# An antibody Fv against a Eubacteriales phage protein

An aspartate on a target loop, met by both an arginine and a serine of the antibody, is the most distinctive feature of this site. The target is a phage protein from Eubacteriales, possibly just one domain of it. All structures and binding changes here come from prediction, with nothing measured in the lab.

Target: MIETVILEYLNQNLDVPVYMERPEKDIGEFVVLEKLGAGRTDHITKATFALQSFGNTLFRAAEINEEVKAAMDDLILLTEISRSQLNSDYNYTDTEKKRYRYQAVYDVTHY

Starting Fv: VH: QVQLQQSGPELEKPGASVKISCKASGYIFTRFNINWVKQSHGKSLEWIGLIYPSDGSTSYNQKFRGKATLTVDKSSSTAYMDLLSLTSEDSAVYFCARQSKLNGSFSYWGSGTPVTVSS VL: DIELTQSPAIMSASPGEKVTMTCSASSSVSYVHWYQQKSGTSPKRWIYDTSYLYSGVPGRFSGSGSGNSYSLTISSVEAEDDATYYCQQYNSLPATFGSGTKVEIK

Predicted complex (target, then binder):
Amino acid sequence: MIETVILEYLNQNLDVPVYMERPEKDIGEFVVLEKLGAGRTDHITKATFALQSFGNTLFRAAEINEEVKAAMDDLILLTEISRSQLNSDYNYTDTEKKRYRYQAVYDVTHY
Amino acid sequence: QVQLQQSGPELEKPGASVKISCKASGYIFTRFNINWVKQSHGKSLEWIGLIYPSDGSTSYNQKFRGKATLTVDKSSSTAYMDLLSLTSEDSAVYFCARQSKLNGSFSYWGSGTPVTVSS
Amino acid sequence: DIELTQSPAIMSASPGEKVTMTCSASSSVSYVHWYQQKSGTSPKRWIYDTSYLYSGVPGRFSGSGSGNSYSLTISSVEAEDDATYYCQQYNSLPATFGSGTKVEIK
Repeated sequence: MIETVILEYLNQNLDVPVYMERPEKDIGEFVVLEKLGAGRTDHITKATFALQSFGNTLFRAAEINEEVKAAMDDLILLTEISRSQLNSDYNYTDTEKKRYRYQAVYDVTHY
Repeated sequence: QVQLQQSGPELEKPGASVKISCKASGYIFTRFNINWVKQSHGKSLEWIGLIYPSDGSTSYNQKFRGKATLTVDKSSSTAYMDLLSLTSEDSAVYFCARQSKLNGSFSYWGSGTPVTVSS
Repeated sequence: DIELTQSPAIMSASPGEKVTMTCSASSSVSYVHWYQQKSGTSPKRWIYDTSYLYSGVPGRFSGSGSGNSYSLTISSVEAEDDATYYCQQYNSLPATFGSGTKVEIK
């Protein structure tokens, strides 16, 4: 599965842990990788991912988001990936749980 | 897996030089500083300096200027440290470490290279 | 250079005991990092920015402090905690490490 390839890559190229779902102990700094959807056209799969960067401050969440974007932009170094493009990113602070968070949405094309 | 594989133990005579290697794998080598640390007699840790592999820029602890020289080979994802004019005080274990961009801590450490300088 | 003084240099503990060690800086710093080193191995990332545990670090570990005074606490030690713990500052170059606190589990 492409999401496990991306998960392993991110854990190797970031200095915060990356999970595929929000951990039960929702403290500290981490990233959540979520596959939002996928489609297939001309034998090429296109998938959309959300990368949620959690920080101890808003500024830290923004800094983590910048490193996530840099790593995702380099995803094309993996043989499975033909394109990785930022769709959008924004402040996505969880005001209910008082957790600073940025979200980056990436469109990934893979074989 | 992120790995920093260091070259093996060195036994040298005073006045010699040694070149220690640190081969990075499992991540994009040019994205992270490589720091070097000396550990004398299994105790004190001393920061030697760092190198940024993308452009080869370095920062040294003044204590180690003239003693240590840091270089990289981007094509082989390998960092090097040359130790010059060895004395018994250079006998130690030398570590390379990948530095976190986010907090500055040394998040991954090499296996260590023991250097013994015999009298 | 900012000197980091760790205390005590060596301590013994029985399993289940609470252990606290200190790291004192010669000049005020904003945070310290902590590393664990077991005999014959490389240091391991442990705590960053004073109080945040790296992934895989047991929850019995905690860090605190500010300015000139920092501490690492193990709430209930286990046999696997037998190691030397080093504090580090990177606020001001050169980066410096404390002399270490060796925790021996009886």

Heavy chain (HC) and light chain (LC) residues are numbered sequentially along each chain. The aspartate is target D15, which pairs with HC R98 and hydrogen-bonds to HC S107. On the neighbouring helices, HC R31 forms salt bridges with target E67 and D74, while HC I28 lies against target Y9, D74 and L77. Each variant is built on the working design, the best so far, and compared with it.

## HC L102→Y

HC L102→Y is predicted to weaken binding. This CDR-H3 leucine rests against target I64 and E67, with its backbone hydrogen-bonded to target R60. The tyrosine variant cannot be placed reliably, perhaps because a long, polar-tipped ring fits that space poorly.

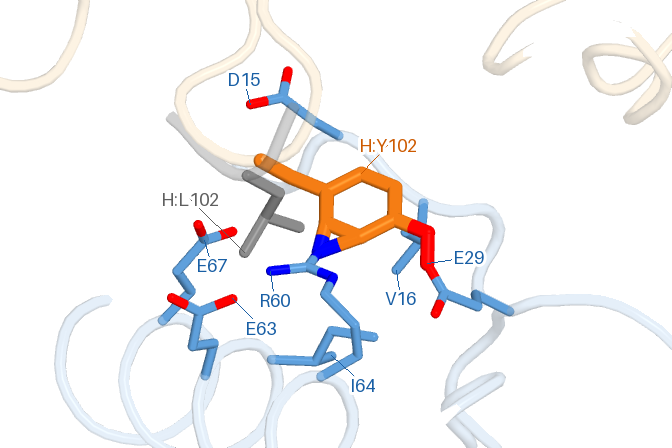
HC L102→Y near target R60, I64 and E67, with the old side chain gray, the new one orange and target residues blue. In every panel, a dashed line is a polar contact in that particular model; a bond that most other predictions lack is treated as absent in the text.

## HC Y108→D

With HC Y108→D, in CDR-H3, predicted affinity decreases. The tyrosine only grazes target N11, so that contact hardly explains why the binding mode becomes uncertain. An acid near target D15 may be unwelcome.

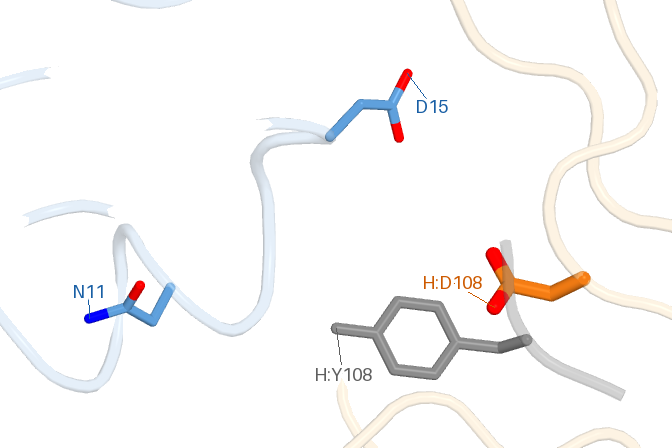
HC Y108→D beside target N11 and D15.

## HC R98→I and LC Y52→F

Together, HC R98→I and LC Y52→F are predicted to be damaging, and no dependable complex emerges. Isoleucine can supply neither the arginine's salt bridge to target D15 nor its hydrogen bond to the target Q12 backbone. That is the likelier cause, although the tyrosine against target N56 loses its hydroxyl too.

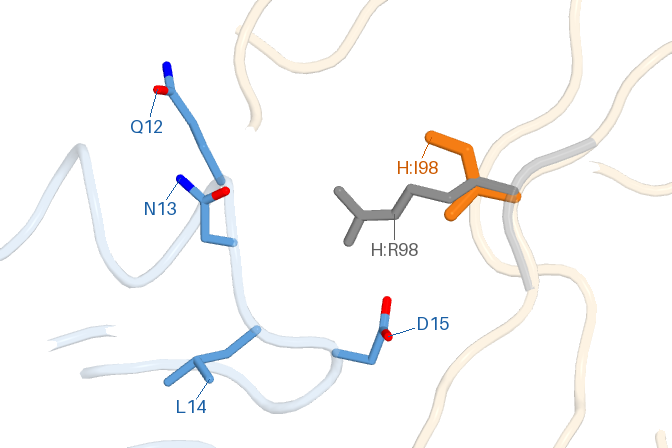
HC R98→I near target Q12 and D15, with the variant overlaid on the earlier pose.

## HC L102→T

Computed binding goes down with HC L102→T, again without a clear placement. Since both a larger and a smaller residue fall short, the surface at target I64 and E67 seems to suit leucine's size and nonpolar shape.

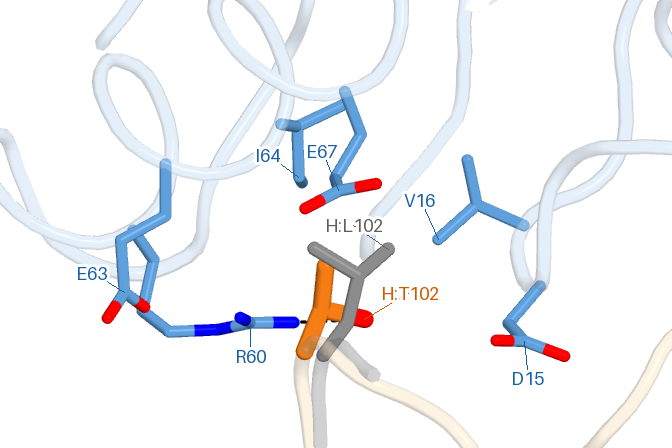
HC L102→T near target R60, I64 and E67.

## LC S55→W

LC S55→W is predicted to strengthen binding greatly. The CDR-L2 serine reaches only target P17, whereas tryptophan lies across D15, V16 and P17. Its broad ring probably buries more of this loop, where valine and proline offer nonpolar surface. The variant becomes the working design.

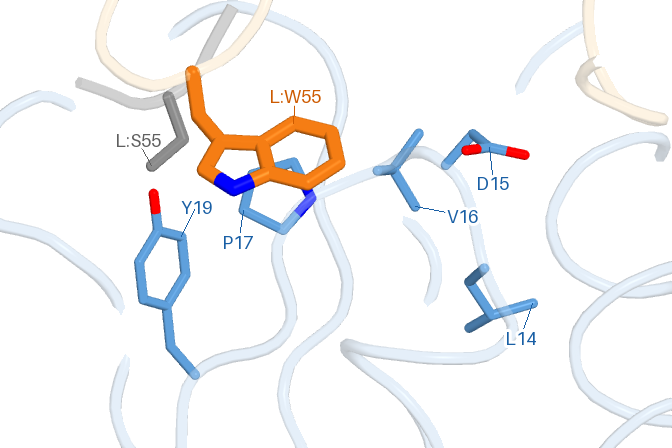
LC S55→W beside target D15, V16 and P17.

## HC G26→Y and LC D49→Y

Predicted affinity increases with HC G26→Y and LC D49→Y. HC position 26, in CDR-H1, only brushes target Q12 before and after. In CDR-L2, a marginal aspartate contact gives way to a ring lying against target R60, a favourable arrangement for arginine. That may explain the gain, but the pair is not separated, and both are kept.

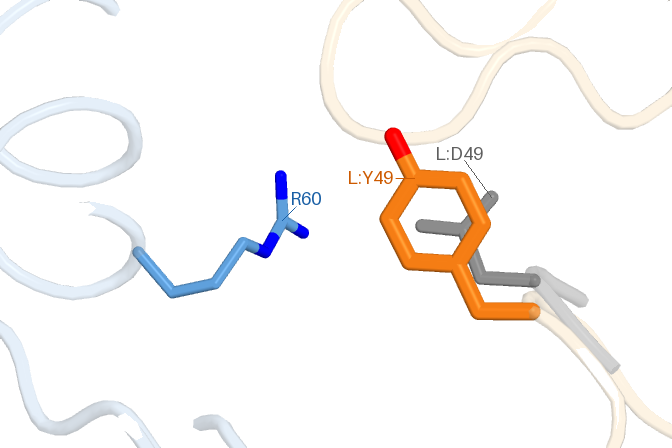
LC D49→Y beside target R60.

## HC Y26→G, HC S100→D, LC Y49→D and LC W55→S

Combining HC Y26→G, HC S100→D, LC Y49→D and LC W55→S is predicted to be highly deleterious, leaving the pose unresolved. Three replacements restore starting residues, removing the rings on target R60 and the D15–P17 loop. The fourth puts an acid where a CDR-H3 serine now hydrogen-bonds to target D15, inviting repulsion.

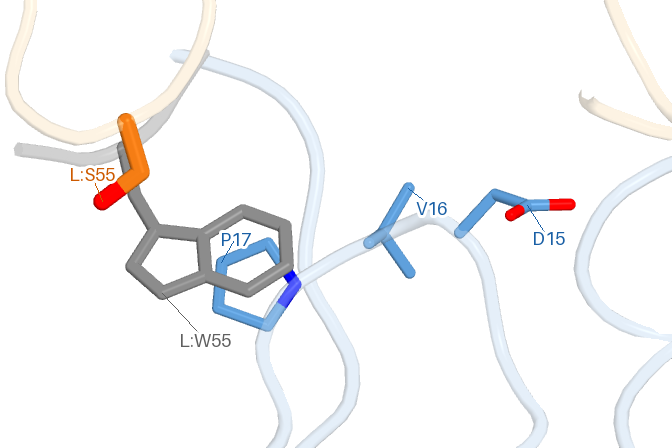
LC W55→S beside target D15, V16 and P17.

## HC R31→L, HC S100→K, HC L102→H and LC Y49→H

With HC R31→L, HC S100→K, HC L102→H and LC Y49→H, computed binding goes down sharply and the complex is ill defined. In the working design, HC R31 pairs with target D74 and hydrogen-bonds to the A70 backbone, which a leucine side chain cannot do. HC L102, now also touching target V16, turns polar, and the partners of target D15 and R60 change, so no single cause stands out.

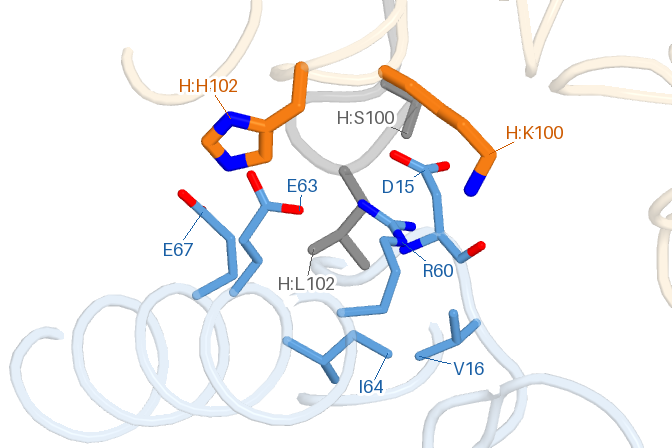
HC L102→H and S100→K near target D15, V16 and I64, overlaid on the earlier pose.

## HC L102→F and LC Y52→L

HC L102→F with LC Y52→L is predicted to weaken binding severely, with no trustworthy arrangement of the partners. Phenylalanine may be too bulky between target V16, I64 and E67. Meanwhile, the LC loses a ring that touches target E29 and N56 and hydrogen-bonds to the latter.

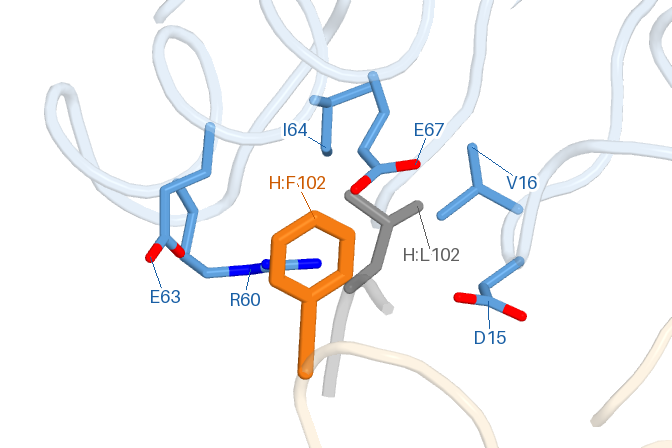
HC L102→F near target V16, I64 and E67.

## HC S100→D and LC W55→S

Predicted affinity decreases steeply with HC S100→D and LC W55→S, and the placement is doubtful. Both act on one target loop: the first sets like charge beside D15, and the second removes the ring covering D15 to P17. Retaining HC Y26 and LC Y49 does not compensate.

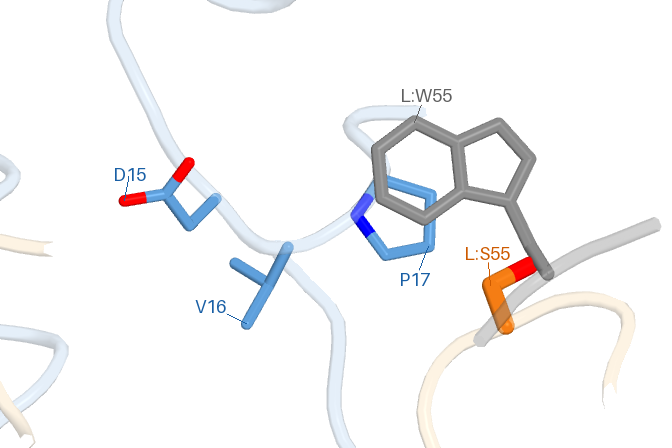
LC W55→S against the target loop of D15, V16 and P17.

## HC N33→D, HC Y52→K, HC S54→E and LC Y49→F

The set HC N33→D, HC Y52→K, HC S54→E and LC Y49→F is predicted to be beneficial. The three HC positions, in CDR-H1 and CDR-H2, make no persistent target contact before or after. Phenylalanine stays on target R60, suggesting that the hydroxyl is dispensable, while HC K101 loses its salt bridge to target E67. These contacts do not explain the gain. All four replacements are carried forward.

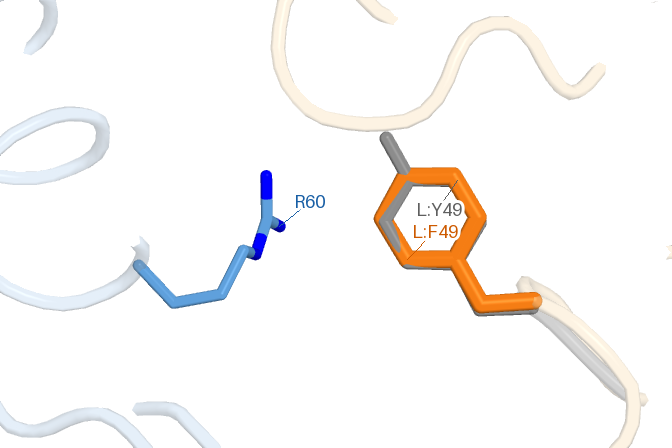
LC Y49→F beside target R60.

## HC R31→K and HC L102→T

HC R31→K plus HC L102→T is predicted to be deleterious. Lysine keeps the salt bridge to target D74 but loses A70 and A71. Threonine keeps the backbone bond to target R60 and the contact with E67 but loses V16 and I64. HC Y27 also leaves target Q12. The salt bridge from HC K101 to target E67 returns, yet apparently cannot make up for the looser fit.

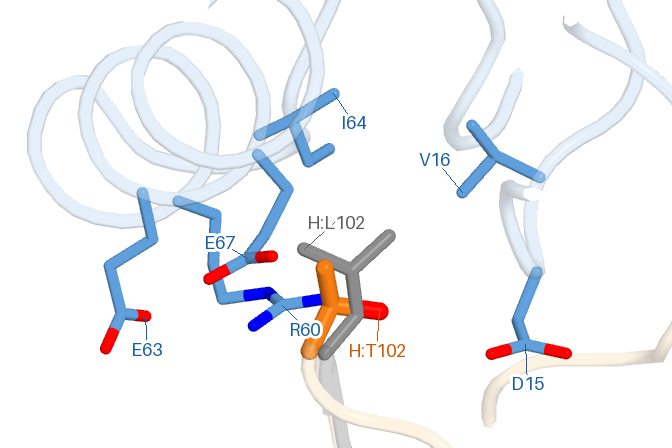
HC L102→T near target V16, R60, I64 and E67.

## HC F32→E, HC S100→E, HC S107→N and LC F49→G

Taken together, HC F32→E, HC S100→E, HC S107→N and LC F49→G are predicted to be very damaging, and the Fv finds no convincing position. The rings on target N13 and R60 disappear, and both serines bonded to target D15 are replaced. Two new acids near that aspartate plausibly add repulsion.

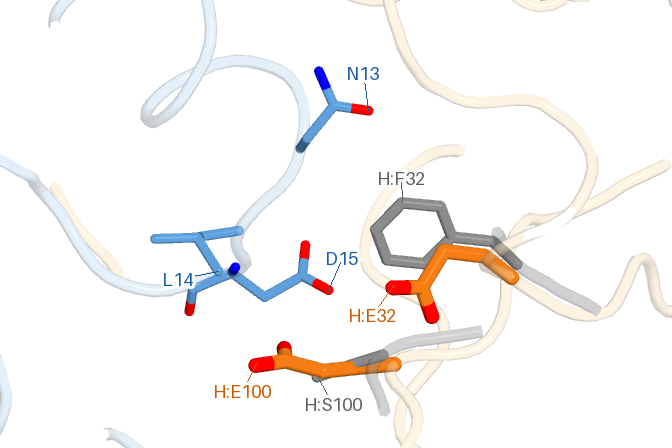
HC S100→E and F32→E near target N13 and D15, overlaid on the earlier pose.

## LC Y54→S

LC Y54→S lowers predicted affinity. The CDR-L2 tyrosine just skims target D15, and serine makes no lasting contact. So small a loss is a thin explanation; the ring may also support its own loop, next to LC W55.

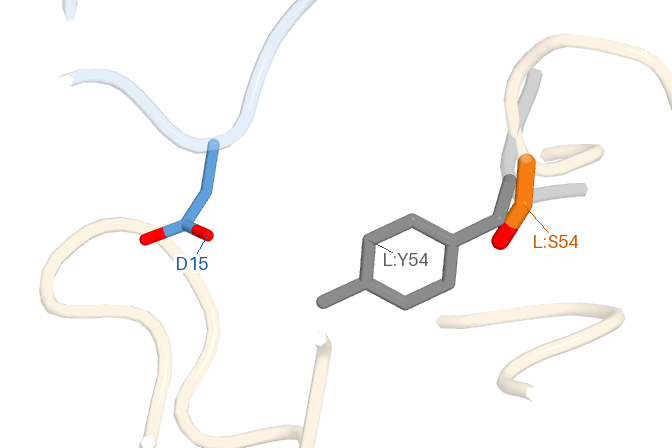
LC Y54→S near target D15.

## HC R31→T and HC L102→M

Computed binding drops far with HC R31→T and HC L102→M, and the pose cannot be trusted. Threonine is short and has no charge to offer target D74. Methionine is nonpolar but unbranched, and may fill the space at target V16 and I64 less well. Either could be responsible.

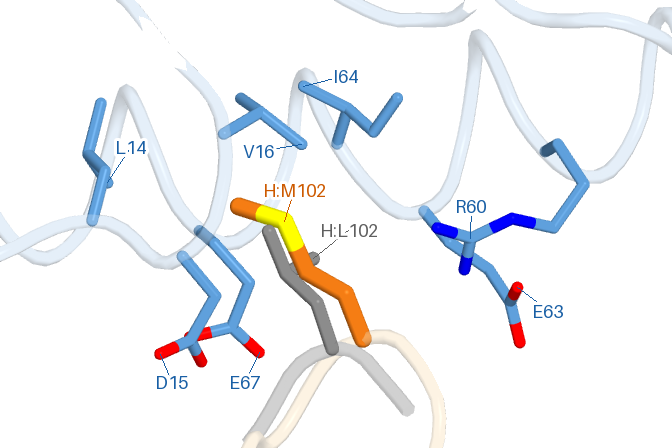
HC L102→M near target V16, I64 and E67.

## LC F49→D

LC F49→D is predicted to weaken binding. Although it could in principle pair with target R60, the aspartate holds no stable contact, and LC Y52 slips off target E29. This lone replacement suggests that R60 is better served here by a ring than by a short acid.

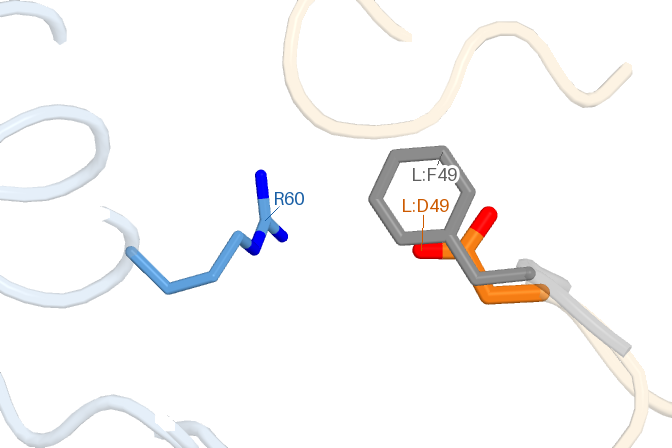
LC F49→D beside target R60.

## HC F32→E, HC K101→Y, HC S107→R and HC Y108→F

With HC F32→E, HC K101→Y, HC S107→R and HC Y108→F, predicted affinity decreases markedly and no reliable complex forms. The ring on target N13 and the lysine against target E67 are gone, along with the hydroxyl of the peripheral tyrosine. Arginine complements target D15 in charge but may be too long for the serine's place. The four effects cannot be separated.

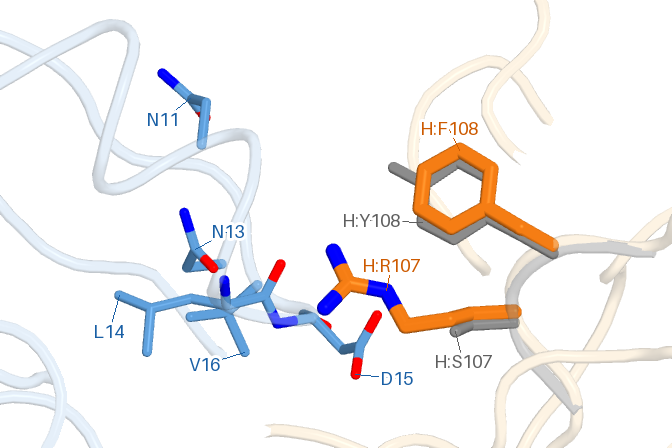
HC S107→R and Y108→F near target N11 and D15, overlaid on the earlier pose.

## The resulting design

The best design carries HC G26→Y, N33→D, Y52→K and S54→E, with LC D49→F and S55→W. Its interface is modelled with confidence, and its predicted binding is far stronger than at the start.

Final Fv: VH: QVQLQQSGPELEKPGASVKISCKASYYIFTRFDINWVKQSHGKSLEWIGLIKPEDGSTSYNQKFRGKATLTVDKSSSTAYMDLLSLTSEDSAVYFCARQSKLNGSFSYWGSGTPVTVSS VL: DIELTQSPAIMSASPGEKVTMTCSASSSVSYVHWYQQKSGTSPKRWIYFTSYLYWGVPGRFSGSGSGNSYSLTISSVEAEDDATYYCQQYNSLPATFGSGTKVEIK

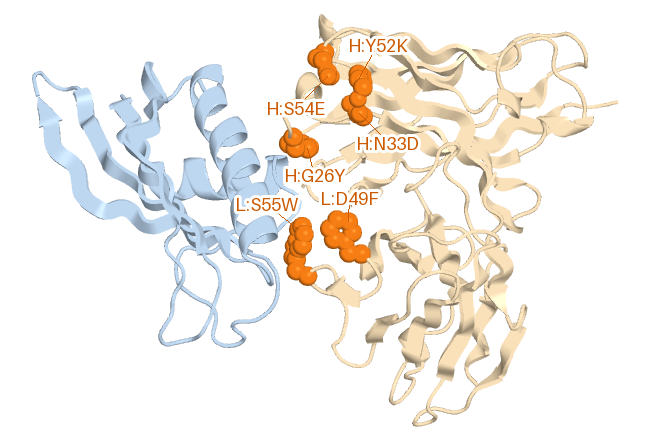
The final complex, with the target pale blue, the binder pale orange and side chains that differ from the start as orange spheres.

## What this target wants

The predictions favor aromatic rings in CDR-L2: tryptophan at LC 55 across target D15–P17, phenylalanine or tyrosine at LC 49 against target R60, and tyrosine at LC 54. They also favor leucine at HC 102, between target V16, I64 and E67, where no alternative tried is part of an improved variant.

Other contacts seem worth keeping, though they are changed only in combination. HC R98, S100 and S107 surround target D15 with positive charge and small hydrogen-bond donors. HC R31 reaches target A70, A71 and D74, HC F32 covers target N13, and LC Y52 meets target E29 and N56.

The predictions argue against acids near target D15, against resizing HC L102, and against giving up a well-seated ring or nonpolar contact for a possible salt bridge.